# Changing a minibinder against a CBS domain-containing protein

The target is a CBS domain-containing protein from Alphaproteobacteria.

Target sequence: MFVSDLTQETRARFRTLDERRSVRDAAGAFADAQLGLLIVCTDTGEASGVVSKSDLVRHLARSGSTEAPLAEVMSRAVVFASAASDLRQTWQLMVQRRLQNLPLLGASGRPIGTLDIRDALEAILSNEERQESELINYIAGNGYR

Starting binder: MKKFIKNFYEFLEKYKEENPDSYDYIYGSGIIMDLLADAALGLYFYPDKAEQIFKNDEERIKNSPLSEEEKKRALEDLEKYHNEFKEEEKQ

Predicted structure:
């Protein structure tokens, strides 16, 4: 399976904000949708970082301004995947790095979606159950009759 | 406002450290951390909607894939932070 097999799910979780937008703007985006992550972009649309709800809580807990630009609070050393990435290997990377959400980038460095670790695991398990069921049906006489 | 958000952040960091198992992180502590972070941001930016925020978060816990034991614990934690918020609002 590839990450692109989950395009409907990854696009549903996809939200971006310009890096000059504020902590307040990011909190508003999280309030408008149940997002695990915001992808922060330059003015040309390339991904420059990511922001989580925990990042915003940490910033506010340290007396950070609600008007601080996202460029100041975002994580810049971003782990990411592409549409062509292997889904199981991507999920294992997310588990190893303890990443609940992973940004997806296109060839140009533009964001194309966000992968949720539970959506990935559900797809992996459903695919394995389907493959096992198909083999069992084949052995049980559907294919050997 | 400052004290409640700092206490909340310290709780989230402790919760993260206490749940090192990746599968528990995915389906247990990670879900709880997301719900509690959502509540903290909502209360910080929309304190006049505090009761609505807490009721919405209670429903999210009830409808989650958490075990019944985890749901009970999450609801207790949510009530604790609701009470801390109300006490800080009086000051």
């Amino acid at each position: 399976m590839f990450v692109s097999d989950l395009t409907q799910e990854t696009r549903a979780r996809f939200r971006t904000l310009d890096e000059r937008r504020s902590v307040r703007d990011a909190a508003g985006a999280f309030a408008d949708a149940q997002l695990g992550l915001l992808i922060v972009c330059t003015d040309t649309g390339e991904a420059s970082g990511v922001v989580s709800k925990s990042d915003l809580v940490r910033h506010l807990a340290r007396s950070g301004s609600t008007e601080a630009p996202l460029a100041e609070v975002m994580s810049r050393a971003v782990v990411f995947a592409s549409a062509a990435s292997d889904l199981r290997q991507t999920w294992q990377l997310m588990v190893q790095r303890r990443l609940q959400n992973l940004p997806l980038l296109g060839a140009s460095g533009r964001p194309i979606g966000t992968l949720d670790i539970r959506d990935a695991l559900e797809a992996i398990l459903s695919n394995e159950e389907r493959q096992e069921s198909e083999l069992i049906n084949y052995i049980a006489g559907n294919g050997y009759r | 406002m400052k004290k409640f958000i700092k206490n909340f952040y310290e709780f989230l960091e402790k919760y993260k450290e206490e749940n090192p198992d990746s599968y528990d992180y995915i389906y247990g502590s990670g879900i709880i951390m997301d719900l509690l972070a959502d509540a903290a941001l909502g209360l910080y930016f929309y304190p006049d909607k505090a009761e609505q925020i807490f009721k919405n978060d209670e429903e999210r816990i009830k409808n989650s894939p958490l075990s019944e034991e985890e749901k009970k614990r999450a609801l207790e934690d949510l009530e604790k932070y609701h009470n801390e918020f109300k006490e800080e609002e009086k000051q």

All structures and binding effects here are predicted; none are measured.

## F45L

Binder F45, in helix 2, rests against target R24, A27, L60 and T66. Is the F45L variant predicted to bind more tightly than the starting design?

No, far more weakly, and it has no reliable placement on the target. Leucine may be too small to replace the ring.

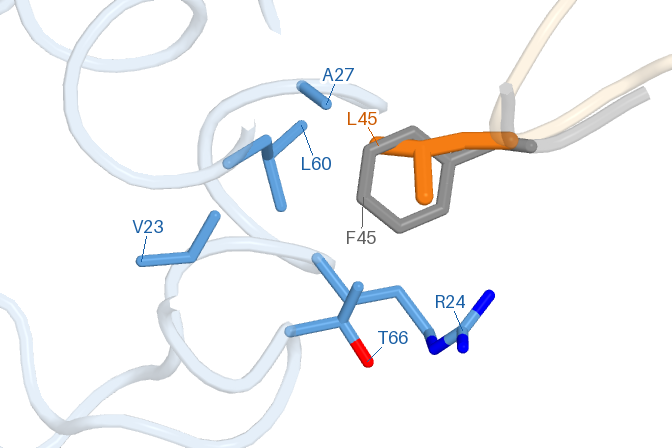
F45L beside target R24, A27, L60 and T66, with the old side chain gray, the new one orange and target residues blue. Each close-up shows one of several predicted models, with close polar atoms joined by dashes; a bond that most other predictions lack is treated as absent in the text.

## A37L

Binder A37, in helix 2, touches target K53. Does A37L improve predicted binding?

Yes, it goes up. Leucine reaches target S54 and V57 as well, probably filling space that alanine leaves empty. An unfavorable approach between positively charged binder R60 and target K53 also disappears. This variant becomes the running best.

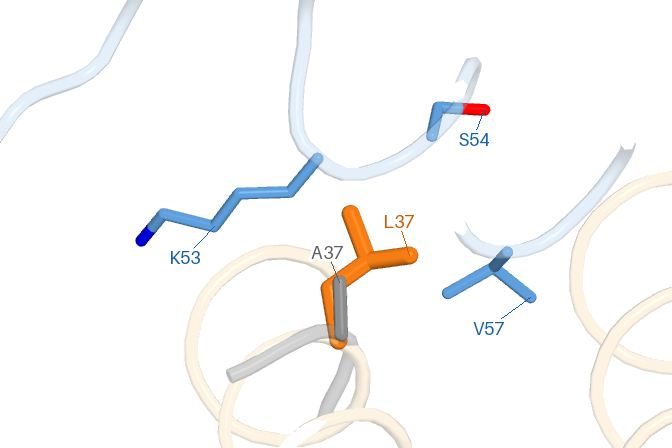
A37L with target K53, S54 and V57.

## F45L with L37 in place

Binder F45 still meets target R24, A27, L60 and T66. Is binding expected to get worse or better with F45L in this background?

Much worse, most likely. Leucine keeps target A27 and T66 but loses R24 and L60, suggesting that it cannot span the patch.

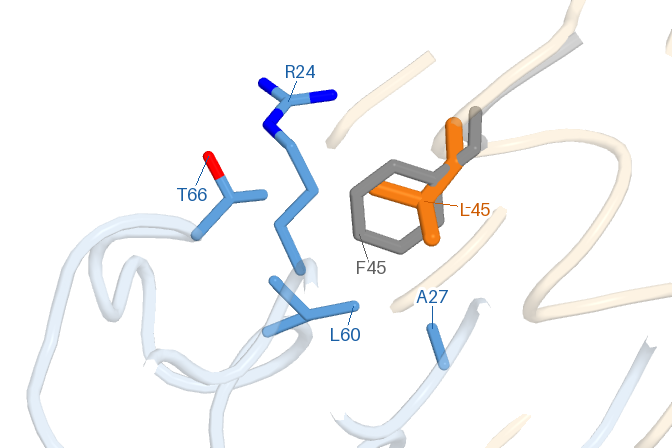
F45L with target R24, A27, L60 and T66.

## F45Y

F45Y adds a hydroxyl to the ring covering that same patch. Before ordering this variant, should we expect better or worse binding than the running best?

Worse; predicted binding drops sharply, and no convincing complex emerges. The site may lack room or a hydrogen-bond partner for the hydroxyl. F45 stays.

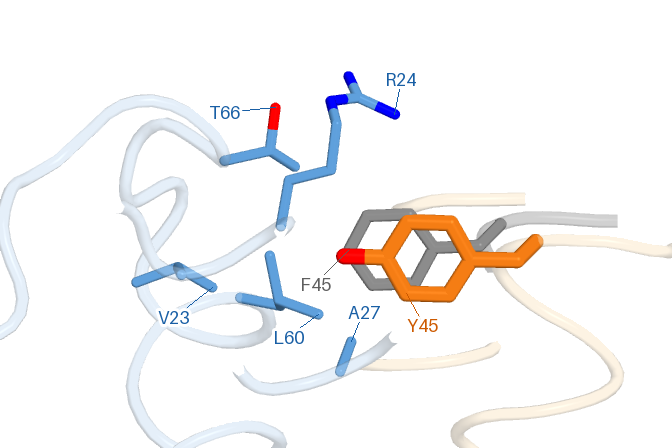
F45Y with target V23, R24, A27, L60 and T66.

## Y27A

Binder Y27, in a loop, lies against target R118 and L121. Is Y27A predicted to be the better binder?

No, it is comparable. Alanine makes no lasting contact, so the ring seems to contribute little in this arrangement. Y27 is retained.

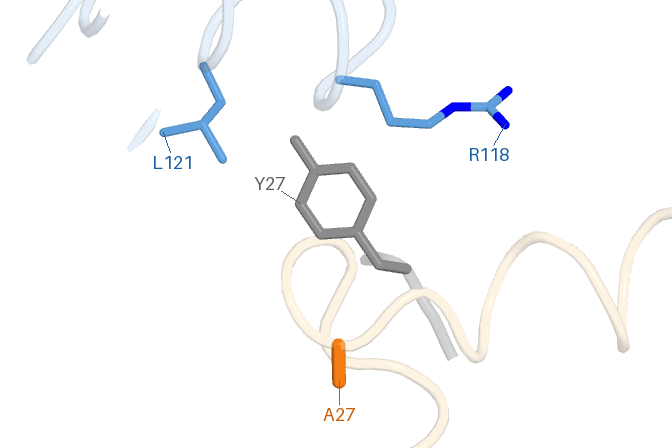
Y27A with target R118 and L121.

## D38V

Binder D38, in helix 2, packs against target K53 and forms a salt bridge with it. How does D38V alter predicted recognition?

It is about the same. Valine gives up the charge pairing but still touches the lysine, which may be enough. The running best stands.

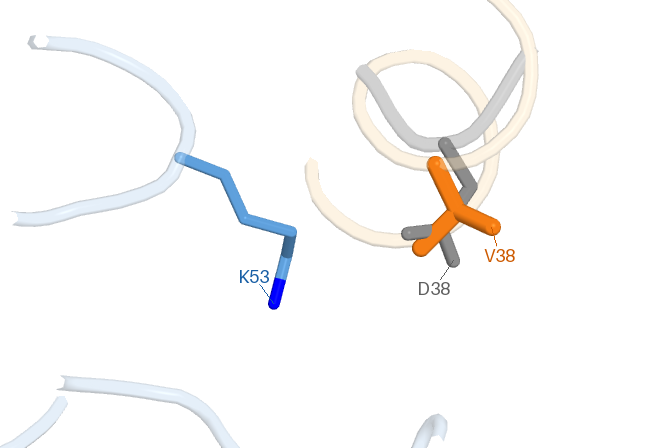
D38V with target K53.

## Y25F

Binder loop residue Y25 contacts target R98 and Q100 through packing and hydrogen bonds. Is Y25F modelled to bind more tightly than the running best?

No, binding is essentially unchanged. The hydrogen bond to target R98's backbone goes, while new packing against target L99 and I117 perhaps compensates. The change is not kept.

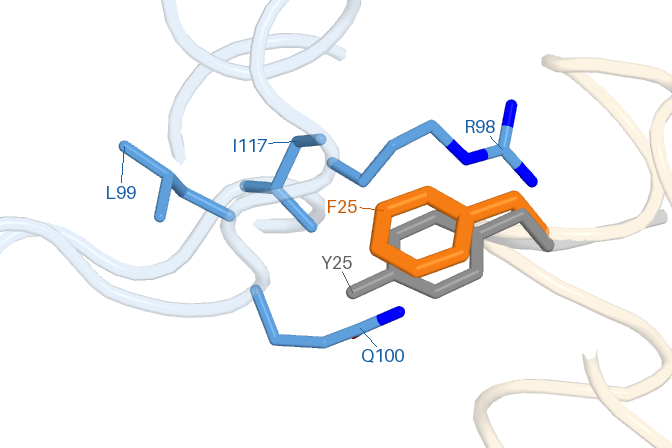
Y25F with target R98, L99, Q100 and I117.

## D38A

D38A trims the binder's salt-bridge partner for target K53 to a methyl group. Does that improve predicted binding?

No, it stays about level, and D38 remains. Alanine still touches the lysine. Together with D38V, this suggests that the salt bridge is dispensable.

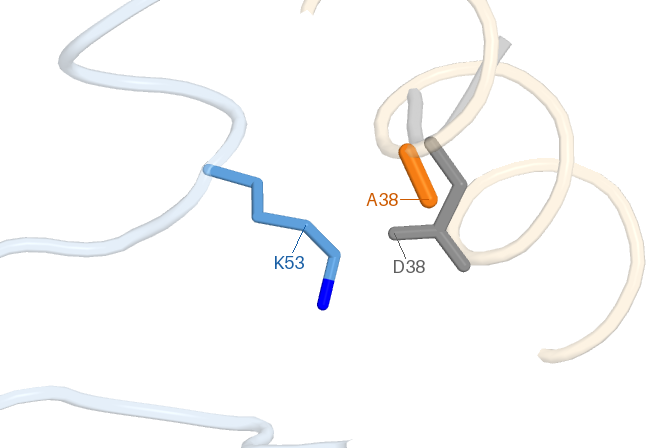
D38A with target K53.

## L41F

Binder L41, in helix 2, nestles against target K53, L56 and V57. Does computed binding get worse or better with L41F?

Far worse, most likely, with no dependable binding position. The rigid ring is probably too bulky for a space that suits leucine. L41 stays.

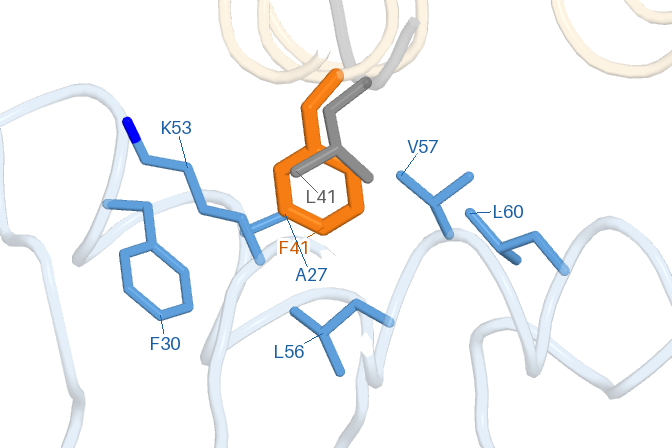
L41F with target A27, F30, K53, L56, V57 and L60.

## Y44M

Binder Y44, in helix 2, covers target L60 and T66. Would an order for Y44M be expected to yield a better or worse binder?

Worse; predicted binding drops. Methionine keeps target L60 but loses T66, and the binder shifts. A broad ring may cover this surface better than a flexible chain, so Y44 remains.

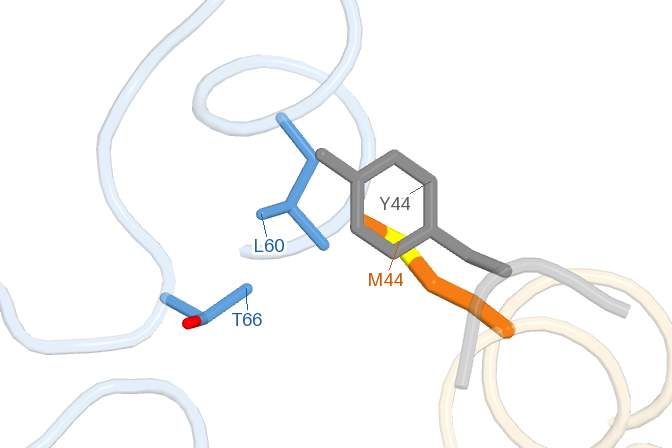
Y44M with target L60 and T66.

## P20K

Binder P20, in a loop, hydrogen-bonds through its backbone to target R98. Is P20K predicted to be the better binder?

Yes, and it becomes the running best. Lysine keeps that bond, while binder Y25 loses its backbone bond to target Q100. The contacts do not explain the gain, though removing proline may let the loop relax.

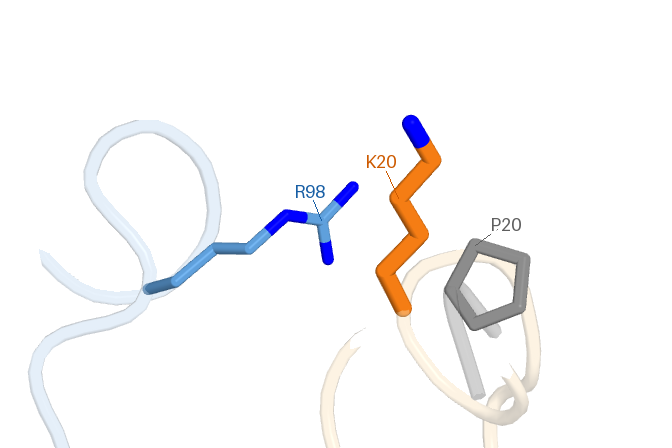
P20K with target R98.

## L43K

Binder L43, in helix 2, has no consistent contact with the target. How does L43K affect modelled recognition?

It hardly changes. Lysine makes no lasting contact either, which probably explains the tolerance, although contacts appear elsewhere, including binder F8 against target V57. The change is not carried forward.

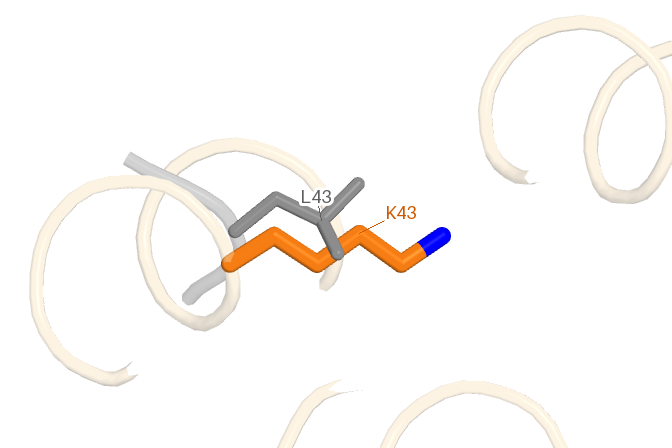
L43K, with no target residue near enough to draw.

## G42N

Binder G42, in helix 2, also lacks a steady target contact. Is G42N computed to bind more tightly than the running best?

Yes, and it takes over as the running best. Asparagine only grazes target A31, while binder I26 gains a backbone hydrogen bond to target R118. Replacing flexible glycine may steady the helix.

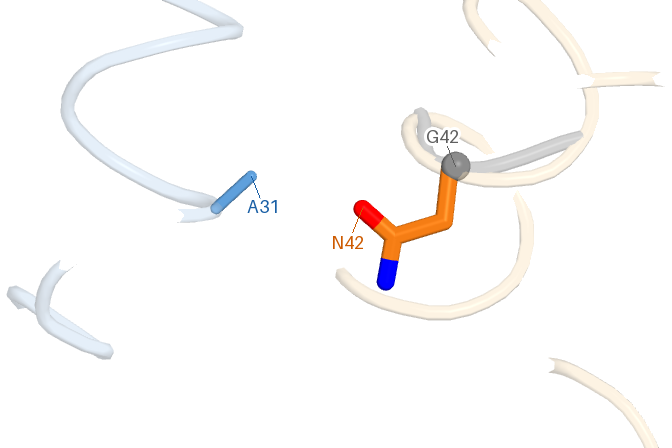
G42N with target A31.

## I31P

Binder I31, in helix 2, now only brushes target R118. Does I31P raise predicted binding?

Yes, it goes up, giving a new running best. Proline makes no lasting contact, but the binder repositions. Its K6 meets target A61 and its Y23 meets target R98 and L99, while its I26 leaves target I117 and R118. The benefit is probably indirect, with proline reshaping the nearby backbone.

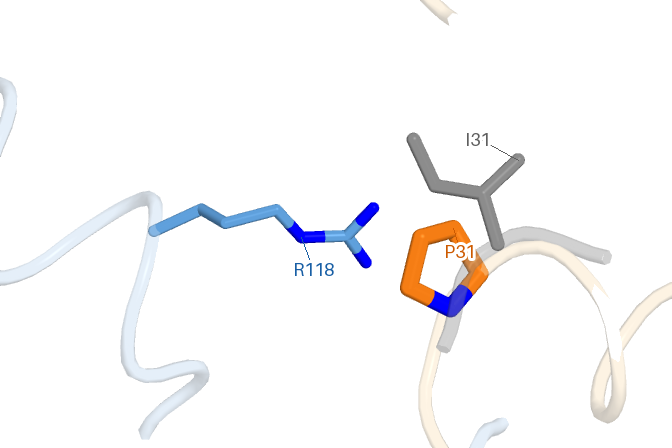
I31P with target R118.

## L37W

Binder L37 sits against target K53, S54 and V57. Is predicted binding worse or better with L37W?

Much worse, most likely. Tryptophan touches the same residues, but the binder shifts and loses helix 1 contacts with target V57 and A61. The site seems to have room for more than alanine but less than tryptophan. L37 stays.

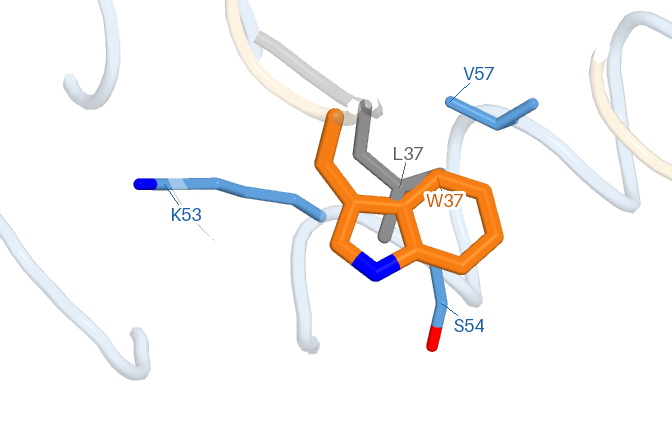
L37W with target K53, S54 and V57.

## I5L

Binder I5, in helix 1, presses against target V57 and L60. If we order I5L, should we expect better or worse binding than the running best?

Far worse, by prediction. Leucine keeps target L60 but trades V57 for A61, and some binder loop contacts are lost. The two side chains are equal in size, so isoleucine's branching near the backbone probably matters. I5 remains.

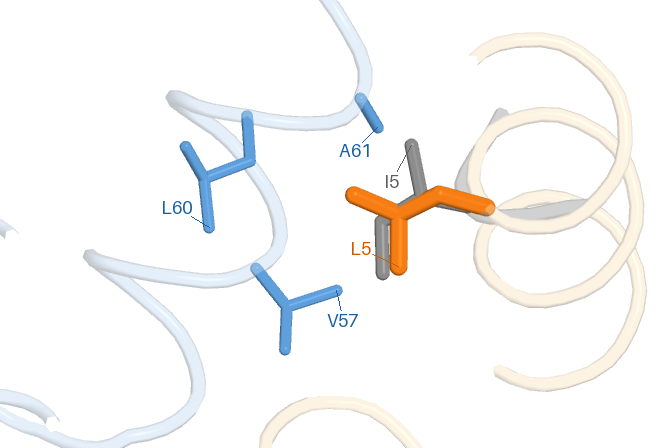
I5L with target V57, L60 and A61.

## What this target wants from a binder

The best design carries A37L, P20K, G42N and I31P, and is predicted to bind far better than the start.

Final binder: MKKFIKNFYEFLEKYKEENKDSYDYIYGSGPIMDLLLDAALNLYFYPDKAEQIFKNDEERIKNSPLSEEEKKRALEDLEKYHNEFKEEEKQ

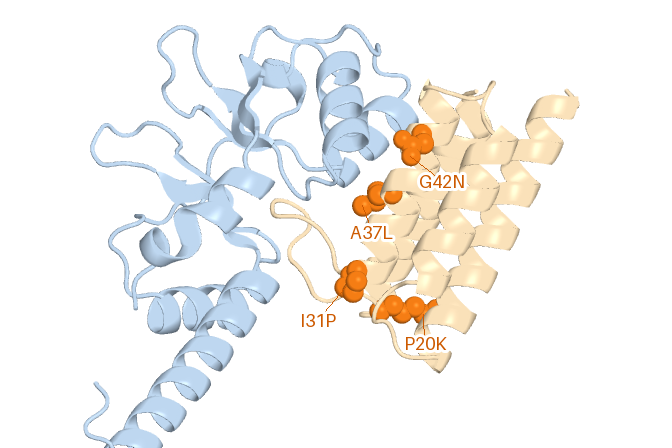
The final complex, with the target pale blue, the binder pale orange and the changed side chains as orange spheres.

The predictions favor closely fitted hydrophobic side chains along the target helix bearing K53, L56, V57 and L60, and on the neighboring patch at target R24, A27 and T66. In the binder, that means isoleucine at 5, leucine at 37 and 41, tyrosine at 44 and plain phenylalanine at 45. They disfavor large rings at 37 or 41, methionine at 44, and even the conservative swaps I5L, F45L and F45Y.

Charge appears less important at binder position 38, which tolerates valine or alanine, and position 43 accepts lysine. The models also favor binder K20, P31 and N42, probably for their effects on the backbone.

In the final model, binder Y23 engages target R98, L99 and Q100, Y25 meets target S52 and S54, and Y27 lies against target V78, V79, L99 and P103. Binder positions 25 and 27 tolerated changes only as tested in the earlier arrangement, so that freedom may not carry over.